# A minibinder against a methyltransferase THUMP domain

The target is the THUMP domain of ribosomal RNA large subunit methyltransferase K/L from Photobacterium profundum. The site is a mostly helical surface bordered by a strand and a short loop.

Target sequence: TAYRCCLWTRISSRIIQVLSEFTVRDDMDLYLGAAAINWTEYFSNATRIVVDFNGTNREIRNSQYGAMKVKDAIVDRFTKADLRRPNIDREQPDLRIHMRLSGEKGVLGLDM

Starting binder, 63 residues: QHPHYSFDIFRITVDGRPLEVYVATRPLKKDRIRVYYNGRNMDVPASKDRAGIIANIRRKLNQ

This is the structural model for those sequences.
């Protein structure tokens, strides 16, 4: 399968663990789609994170804005669980959150 | 920034498993609402109350 091939090449390339695929028509879809993932099951609030957002579409025209919306959804998930929010660190993250937007298709995952 | 997104969170049971569902309360076109769960989304018919929305979610998931 693709995962078996990806594990073999992990020594020489990056591996993305896909968490979800959802329709992204607008910024509400982006926020709520990301917020509906239970992020606290994947990492603790001690993890330094960064969101890499690639691509745009008709409604999400700025990838930096898109990255901010995904980050907000993640942080809000920790806050709702009564946890301190994870730190955002572009320079030395422990975990890179990957979002790719192609038309209305959003793919969200972890780049470990 | 998220305060301008109106939504509710439902915790329901589907086939004996708990499921947390985010429900956008702002109507979409043609009396549809968008629901978000476990990183996916889908549209279901709107309903007057919570029980109706849940029934529509269950119906959609049961196909």
């Amino acid at each position: 399968t693709a995962y078996r091939c990806c594990l073999w090449t992990r020594i020489s390339s990056r591996i993305i663990q896909v968490l979800s695929e959802f329709t992204v028509r607008d910024d509400m879809d982006l926020y709520l789609g990301a917020a509906a993932i239970n992020w606290t099951e994947y990492f603790s609030n001690a993890t330094r994170i960064v969101v890499d957002f690639n691509g745009t579409n008709r409604e999400i025209r700025n990838s930096q804005y898109g990255a901010m919306k995904v980050k907000d959804a993640i942080v809000d998930r920790f806050t709702k669980a009564d946890l301190r929010r994870p730190n955002i660190d572009r320079e030395q993250p422990d975990l890179r959150i990957h979002m790719r937007l192609s038309g209305e298709k959003g793919v969200l995952g972890l780049d470990m | 920034q998220h305060p301008h997104y109106s939504f509710d969170i439902f915790r329901i049971t589907v086939d004996g498993r708990p499921l947390e569902v985010y429900v956008a309360t702002r109507p979409l076109k043609k009396d549809r609402i968008r629901v978000y769960y476990n990183g996916r989304n889908m549209d279901v018919p709107a309903s007057k109350d919570r029980a109706g929305i849940i029934a529509n979610i269950r119906r959609k998931l049961n196909q």

Every structure and binding effect described here is predicted by computation, not measured. Each candidate carries mutations in the binder and is compared with the template, the best design so far.

## Phenylalanine in place of His2, glutamate in place of Ala24

Predicted binding is greatly reduced. In the template, loop residue His2 rests on the target's Tyr31, and Ala24, in the second strand, on its Met28. The candidate has no reliable pose. A charge beside methionine may be costly, but the two mutations cannot be judged separately.

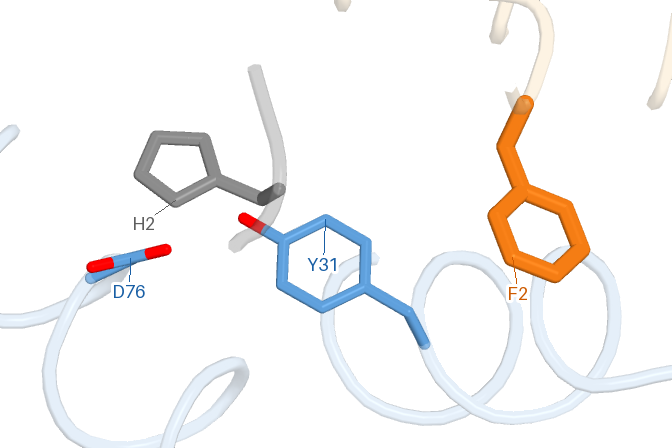
Phenylalanine in place of His2, overlaid on the template's pose near target Tyr31 and Asp76, with the old side chain gray, the new orange and the target blue. Dashes in these pictures mark polar contacts in a single prediction; a bond that most other predictions lack is treated as absent in the text.

## Phenylalanine in place of Arg34

This mutation sharply reduces predicted binding. Arg34, in the third strand, forms a salt bridge with the target's Asp29, despite lying near its positive Arg25. With phenylalanine, no convincing complex emerges, suggesting that the bridge outweighs the repulsion.

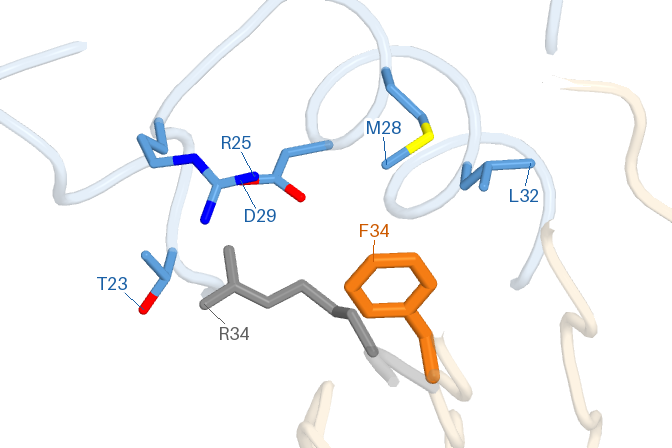
Phenylalanine in place of Arg34, overlaid on the template's pose near target Arg25, Met28, Asp29 and Leu32.

## Arginine in place of Asn41

Predicted binding is greatly improved. Asn41, in the fourth strand, hydrogen-bonds to the backbone of the target's Thr23. Arginine instead forms salt bridges with target Asp26 and Asp29, though it too approaches Arg25.

The pose also shifts: the binder's His2 moves from target Tyr31 to Tyr65, Pro3 gains a backbone hydrogen bond to target Lys69, and Phe7 leaves target Leu32. Both charge pairing and repositioning may contribute. This candidate becomes the template.

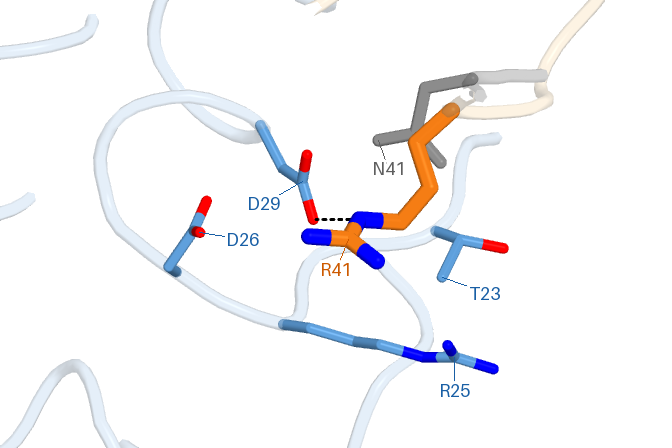
Arginine in place of Asn41 near target Thr23, Arg25, Asp26 and Asp29, with the old binder overlaid on the new pose.

## Lysine in place of Tyr22, valine in place of Tyr36

Together these greatly reduce predicted binding. Tyr22, in the second strand, lies against the target's Ala36, while Tyr36, in the third, covers its Phe22, Leu32, Gly33 and Ala36. Both rings disappear from a largely nonpolar patch, which may be why the binder cannot be placed reliably.

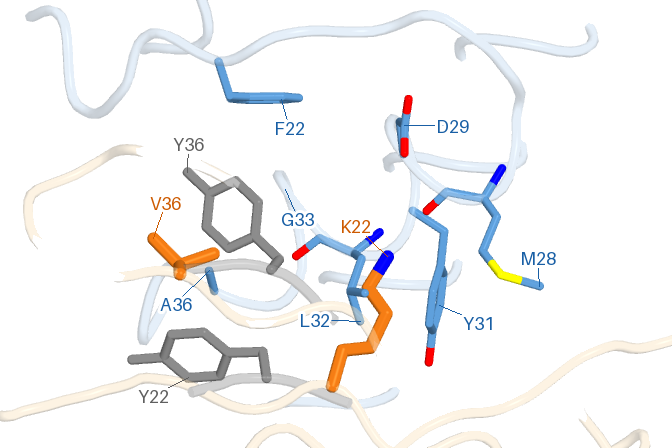
Lysine in place of Tyr22 and valine in place of Tyr36, overlaid on the template's pose near target Phe22, Leu32, Gly33 and Ala36.

## Leucine in place of Ser6

The candidate's predicted binding is much reduced. At this loop position, serine and leucine alike only graze the target's Tyr31 and Asp76, so the contacts do not explain the loss.

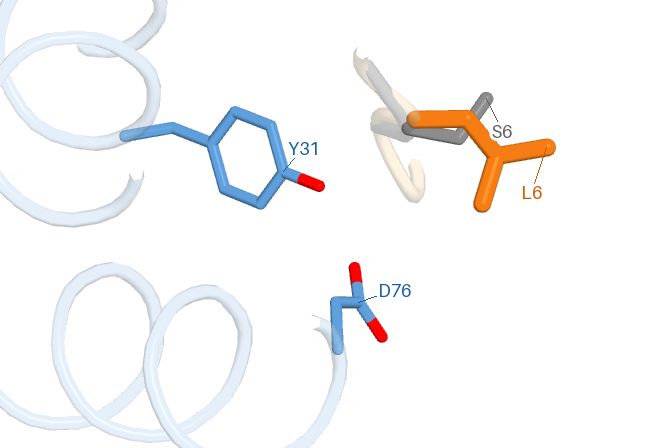
Leucine in place of Ser6, near target Tyr31 and Asp76.

## Leucine in place of Arg26

Predicted binding is reduced. Arg26, in a loop, hardly reaches the target's Met28, whereas leucine sits against it. That looks chemically favorable and leaves the decline unexplained: an added nonpolar contact need not make a better design.

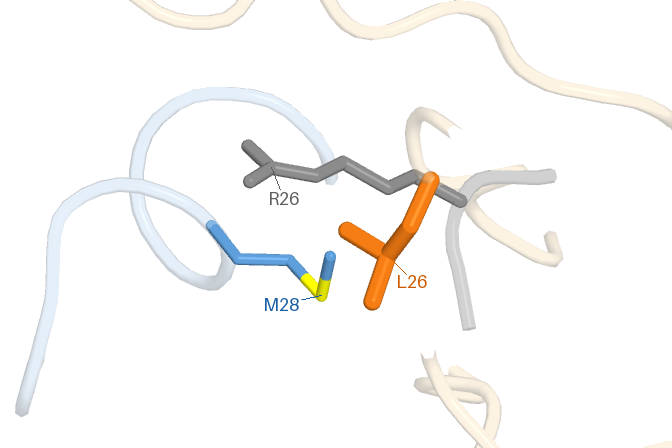
Leucine in place of Arg26, near target Met28.

## Lysine in place of Tyr22, phenylalanine in place of Tyr36

The pair brings a large reduction in predicted binding. Phenylalanine keeps a ring that could cover the target's Phe22 and Leu32, yet the pose is again uncertain. Suspicion falls on the lysine, which puts a charge where tyrosine meets target Ala36, although it is not tested alone.

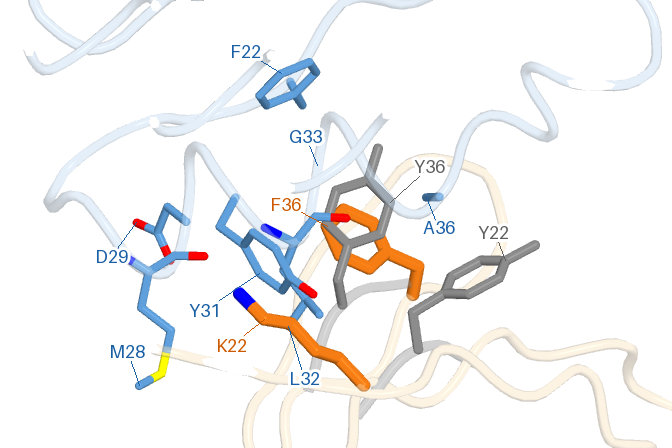
Lysine in place of Tyr22 and phenylalanine in place of Tyr36, overlaid on the template's pose near target Phe22, Leu32 and Ala36.

## Serine in place of Tyr22

Predicted binding is steeply reduced. Where tyrosine rests on the target's Ala36, the short serine merely brushes Ala36 and Leu32. The binder's Glu20 gains a salt bridge to target Arg77, but Arg41 loses its bridge to target Asp26. The ring probably fills space that serine cannot.

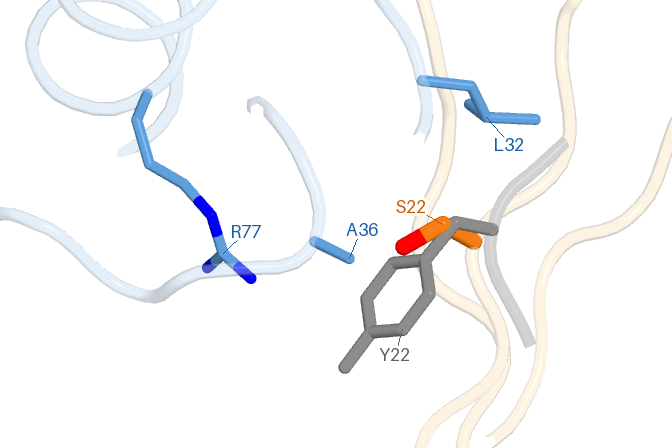
Serine in place of Tyr22, near target Leu32, Ala36 and Arg77.

## Tryptophan in place of Tyr22

Here too, predicted binding is greatly reduced. Tyrosine's contact with the target's Ala36 gives way to a complex with no dependable pose. Since both smaller and larger side chains fare badly, the position seems to need tyrosine's particular fit.

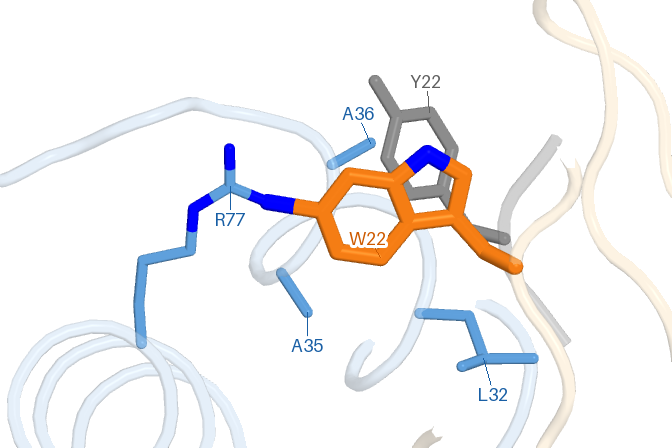
Tryptophan in place of Tyr22, near target Leu32, Ala35, Ala36 and Arg77.

## Asparagine in place of Tyr36, leucine in place of Arg41

These mutations improve predicted binding. Asn36 gives up tyrosine's broad coverage but still touches the target's Leu32 and hydrogen-bonds to its backbone. Leu41 trades arginine's salt bridges for packing against target Asp29 and Leu32, plus a backbone hydrogen bond with Arg25.

Neither mutation can take the credit alone, but the ring at binder position 36 and the charge at 41 appear dispensable in combination. Both mutations enter the template.

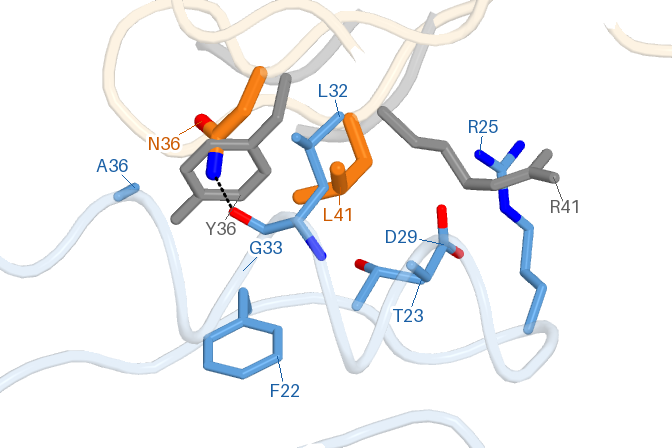
Asparagine in place of Tyr36 and leucine in place of Arg41, near target Phe22, Arg25, Asp29 and Leu32.

## Valine in place of Arg34, valine in place of Leu41

Predicted binding is heavily reduced. In this template, Arg34 pairs with the target's Asp26 and Asp29 and lies along its Met28 and Leu32, while Leu41 also touches Asp29 and Leu32. The candidate finds no trustworthy pose. Losing arginine's charge and reach is a plausible cause, consistent with phenylalanine's effect there, though Val41 may contribute.

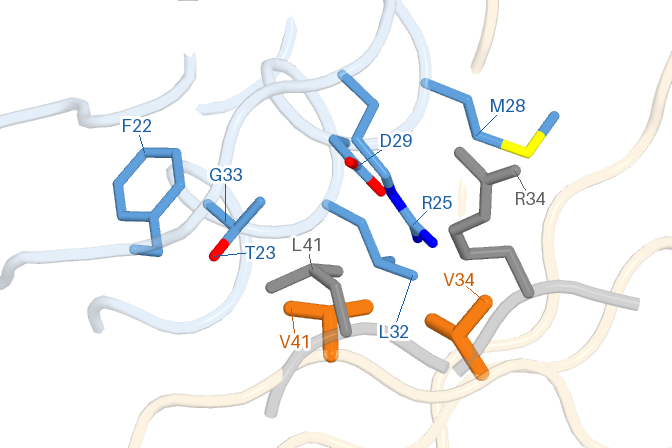
Valine in place of both Arg34 and Leu41, overlaid on the template's pose near target Arg25, Met28, Asp29 and Leu32.

## Tyrosine in place of His4, valine in place of Ala24

This candidate shows greatly reduced predicted binding. Loop residue His4 touches the target's Asp72 and hydrogen-bonds to its Asp76, and Ala24 nestles against its Met28 and Leu32. With the bulkier pair, the placement becomes uncertain, and crowding at either position could be responsible.

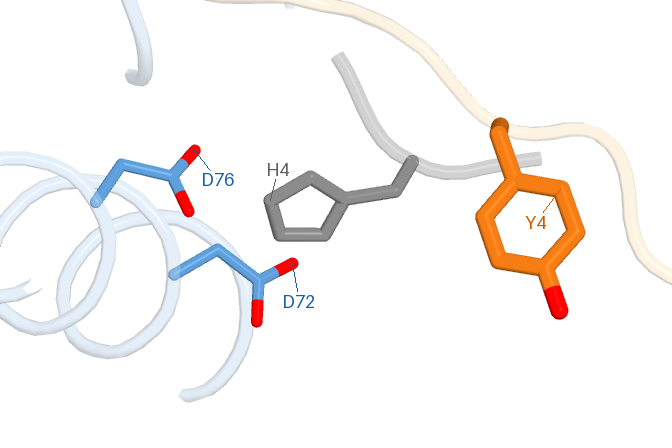
Tyrosine in place of His4, overlaid on the template's pose near target Asp72 and Asp76.

## Tyrosine in place of Phe7, glutamate in place of Tyr22

Predicted binding is far lower. Phe7, in the first strand, contacts the target's Tyr31, Ala35, Arg77 and Lys80, and Tyr22 its Ala36. The candidate adopts a different pose in which neither new residue keeps a steady contact. Losing Tyr22 could suffice, judging by the single mutations there.

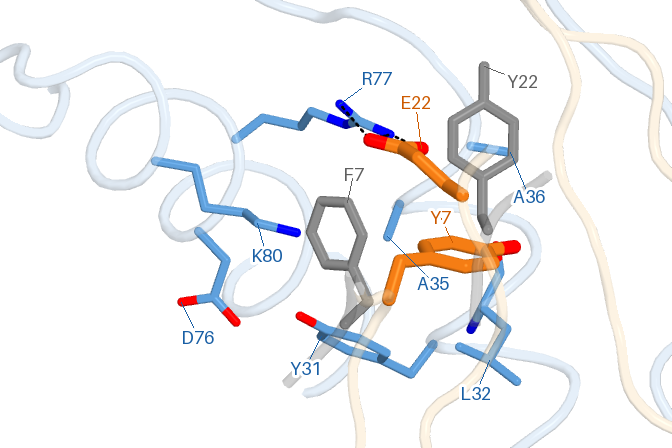
Tyrosine in place of Phe7 and glutamate in place of Tyr22, near target Tyr31, Ala35, Ala36, Arg77 and Lys80.

## Glutamate in place of Pro3, asparagine in place of Leu41

The result is improved predicted binding. Pro3, in a loop, has no lasting contact in this template, whereas Glu3 makes a backbone hydrogen bond with the target's Lys69. Asn41 restores the starting residue, replacing leucine's contacts with hydrogen bonds to the backbone of target Thr23 and to both backbone and side chain of Asp29.

Elsewhere, the binder's His2 reaches target Met68, and Asn36 exchanges its hydrogen bond for contact with target Ala36. The new polar contacts may explain the gain, though neither mutation is isolated. Both are carried forward.

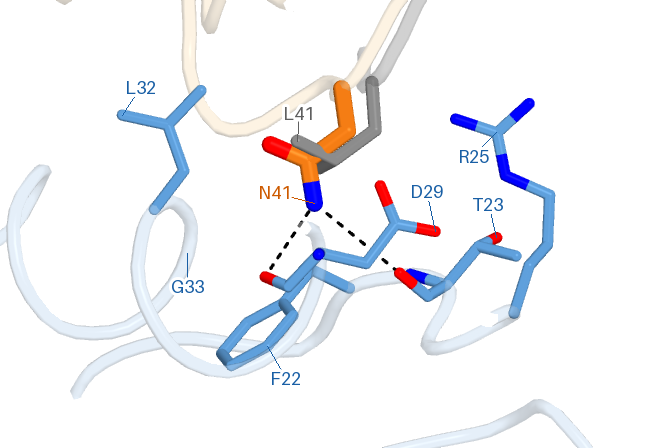
Asparagine in place of Leu41, near target Thr23, Arg25, Asp29 and Leu32.

## Tyrosine in place of Phe7, serine in place of Asp8

Predicted binding is reduced. Tyr7 keeps phenylalanine's packing and adds hydrogen bonds to the target's Tyr31 and Arg77. Next along the strand, serine only skims target Lys80, as aspartate does. The binder's Ile9 loses contact with that lysine, but the contacts offer no clear explanation.

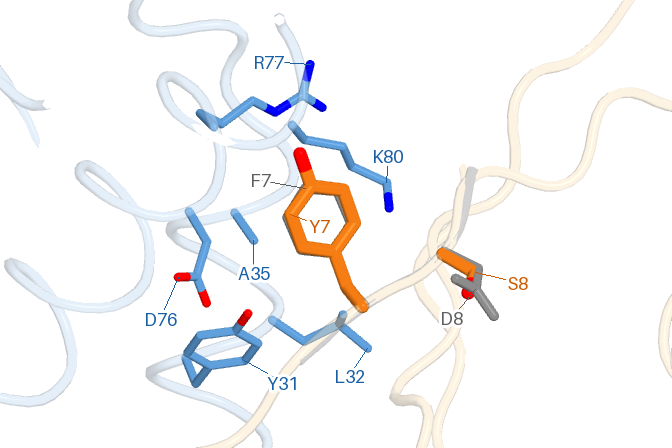
Tyrosine in place of Phe7 and serine in place of Asp8, near target Tyr31, Arg77 and Lys80.

## Leucine in place of Phe7

Predicted binding is essentially unchanged. Leucine loses contact with the target's Arg77 but retains Tyr31, Ala35, Asp76 and Lys80, including the backbone hydrogen bond to Lys80. A sizable nonpolar side chain apparently suffices without a ring. The template keeps phenylalanine.

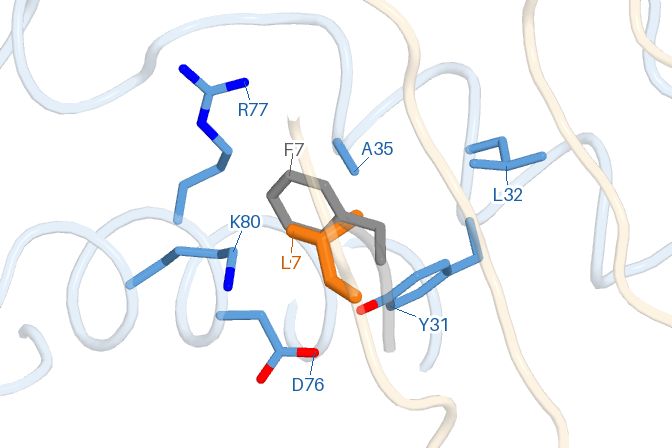
Leucine in place of Phe7, near target Tyr31, Ala35, Asp76, Arg77 and Lys80.

## Valine in place of Ala24, arginine in place of Val35

The combination greatly reduces predicted binding. Ala24 contacts the target's Met28 and Leu32, while Val35, in the third strand, scarcely meets Leu32. No reliable pose remains. Every candidate enlarging Ala24 fares badly, hinting at tight space, but each carries a second mutation.

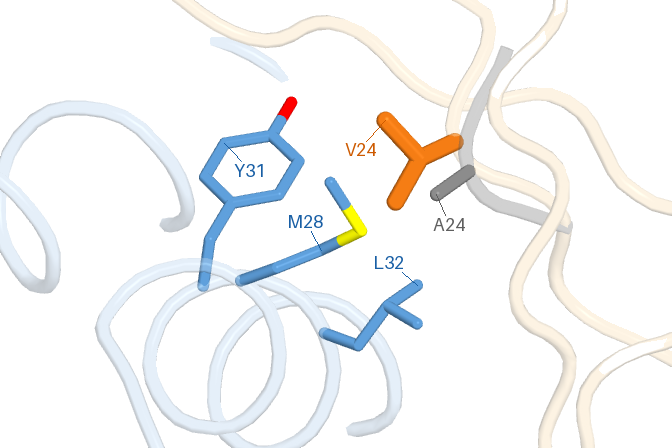
Valine in place of Ala24, overlaid on the template's pose near target Met28, Tyr31 and Leu32.

## What this target wants from a binder

The best design has glutamate in place of Pro3 and asparagine in place of Tyr36, with position 41 back at asparagine. Its predicted binding is greatly improved over the start, and its interface is modelled with confidence.

Final sequence: QHEHYSFDIFRITVDGRPLEVYVATRPLKKDRIRVNYNGRNMDVPASKDRAGIIANIRRKLNQ

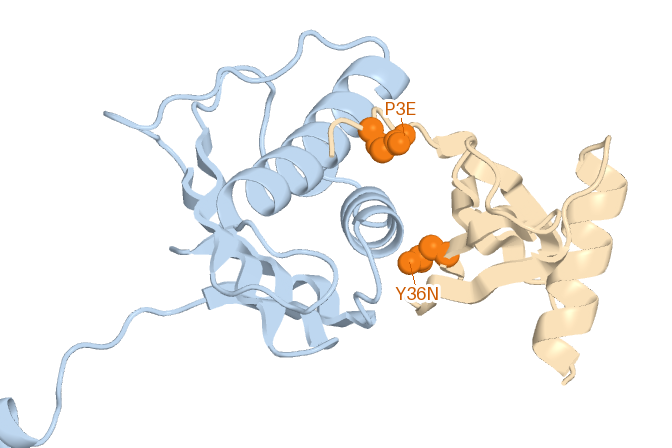
The final complex, with the target pale blue, the binder pale orange and side chains that differ from the start as orange spheres.

The predictions favor nonpolar coverage of the target's helices: binder Tyr5 against Met28 and Tyr31, phenylalanine or leucine at position 7 between Tyr31 and Lys80, tyrosine at 22 against Ala36, and probably a small residue at 24 against Met28 and Leu32.

Around the target's Asp26 and Asp29, they favor polar partners, above all the binder's Arg34. Binder position 41 accepts arginine, leucine or asparagine depending on context. The best design combines hydrogen-bonding Asn41 with a compact Asn36 over target Leu32, and Glu3 near target Lys69.

The predictions argue against replacing the binder's Tyr22 or Arg34, against leucine at its loop positions 6 and 26 and, less certainly, against enlarging its Ala24.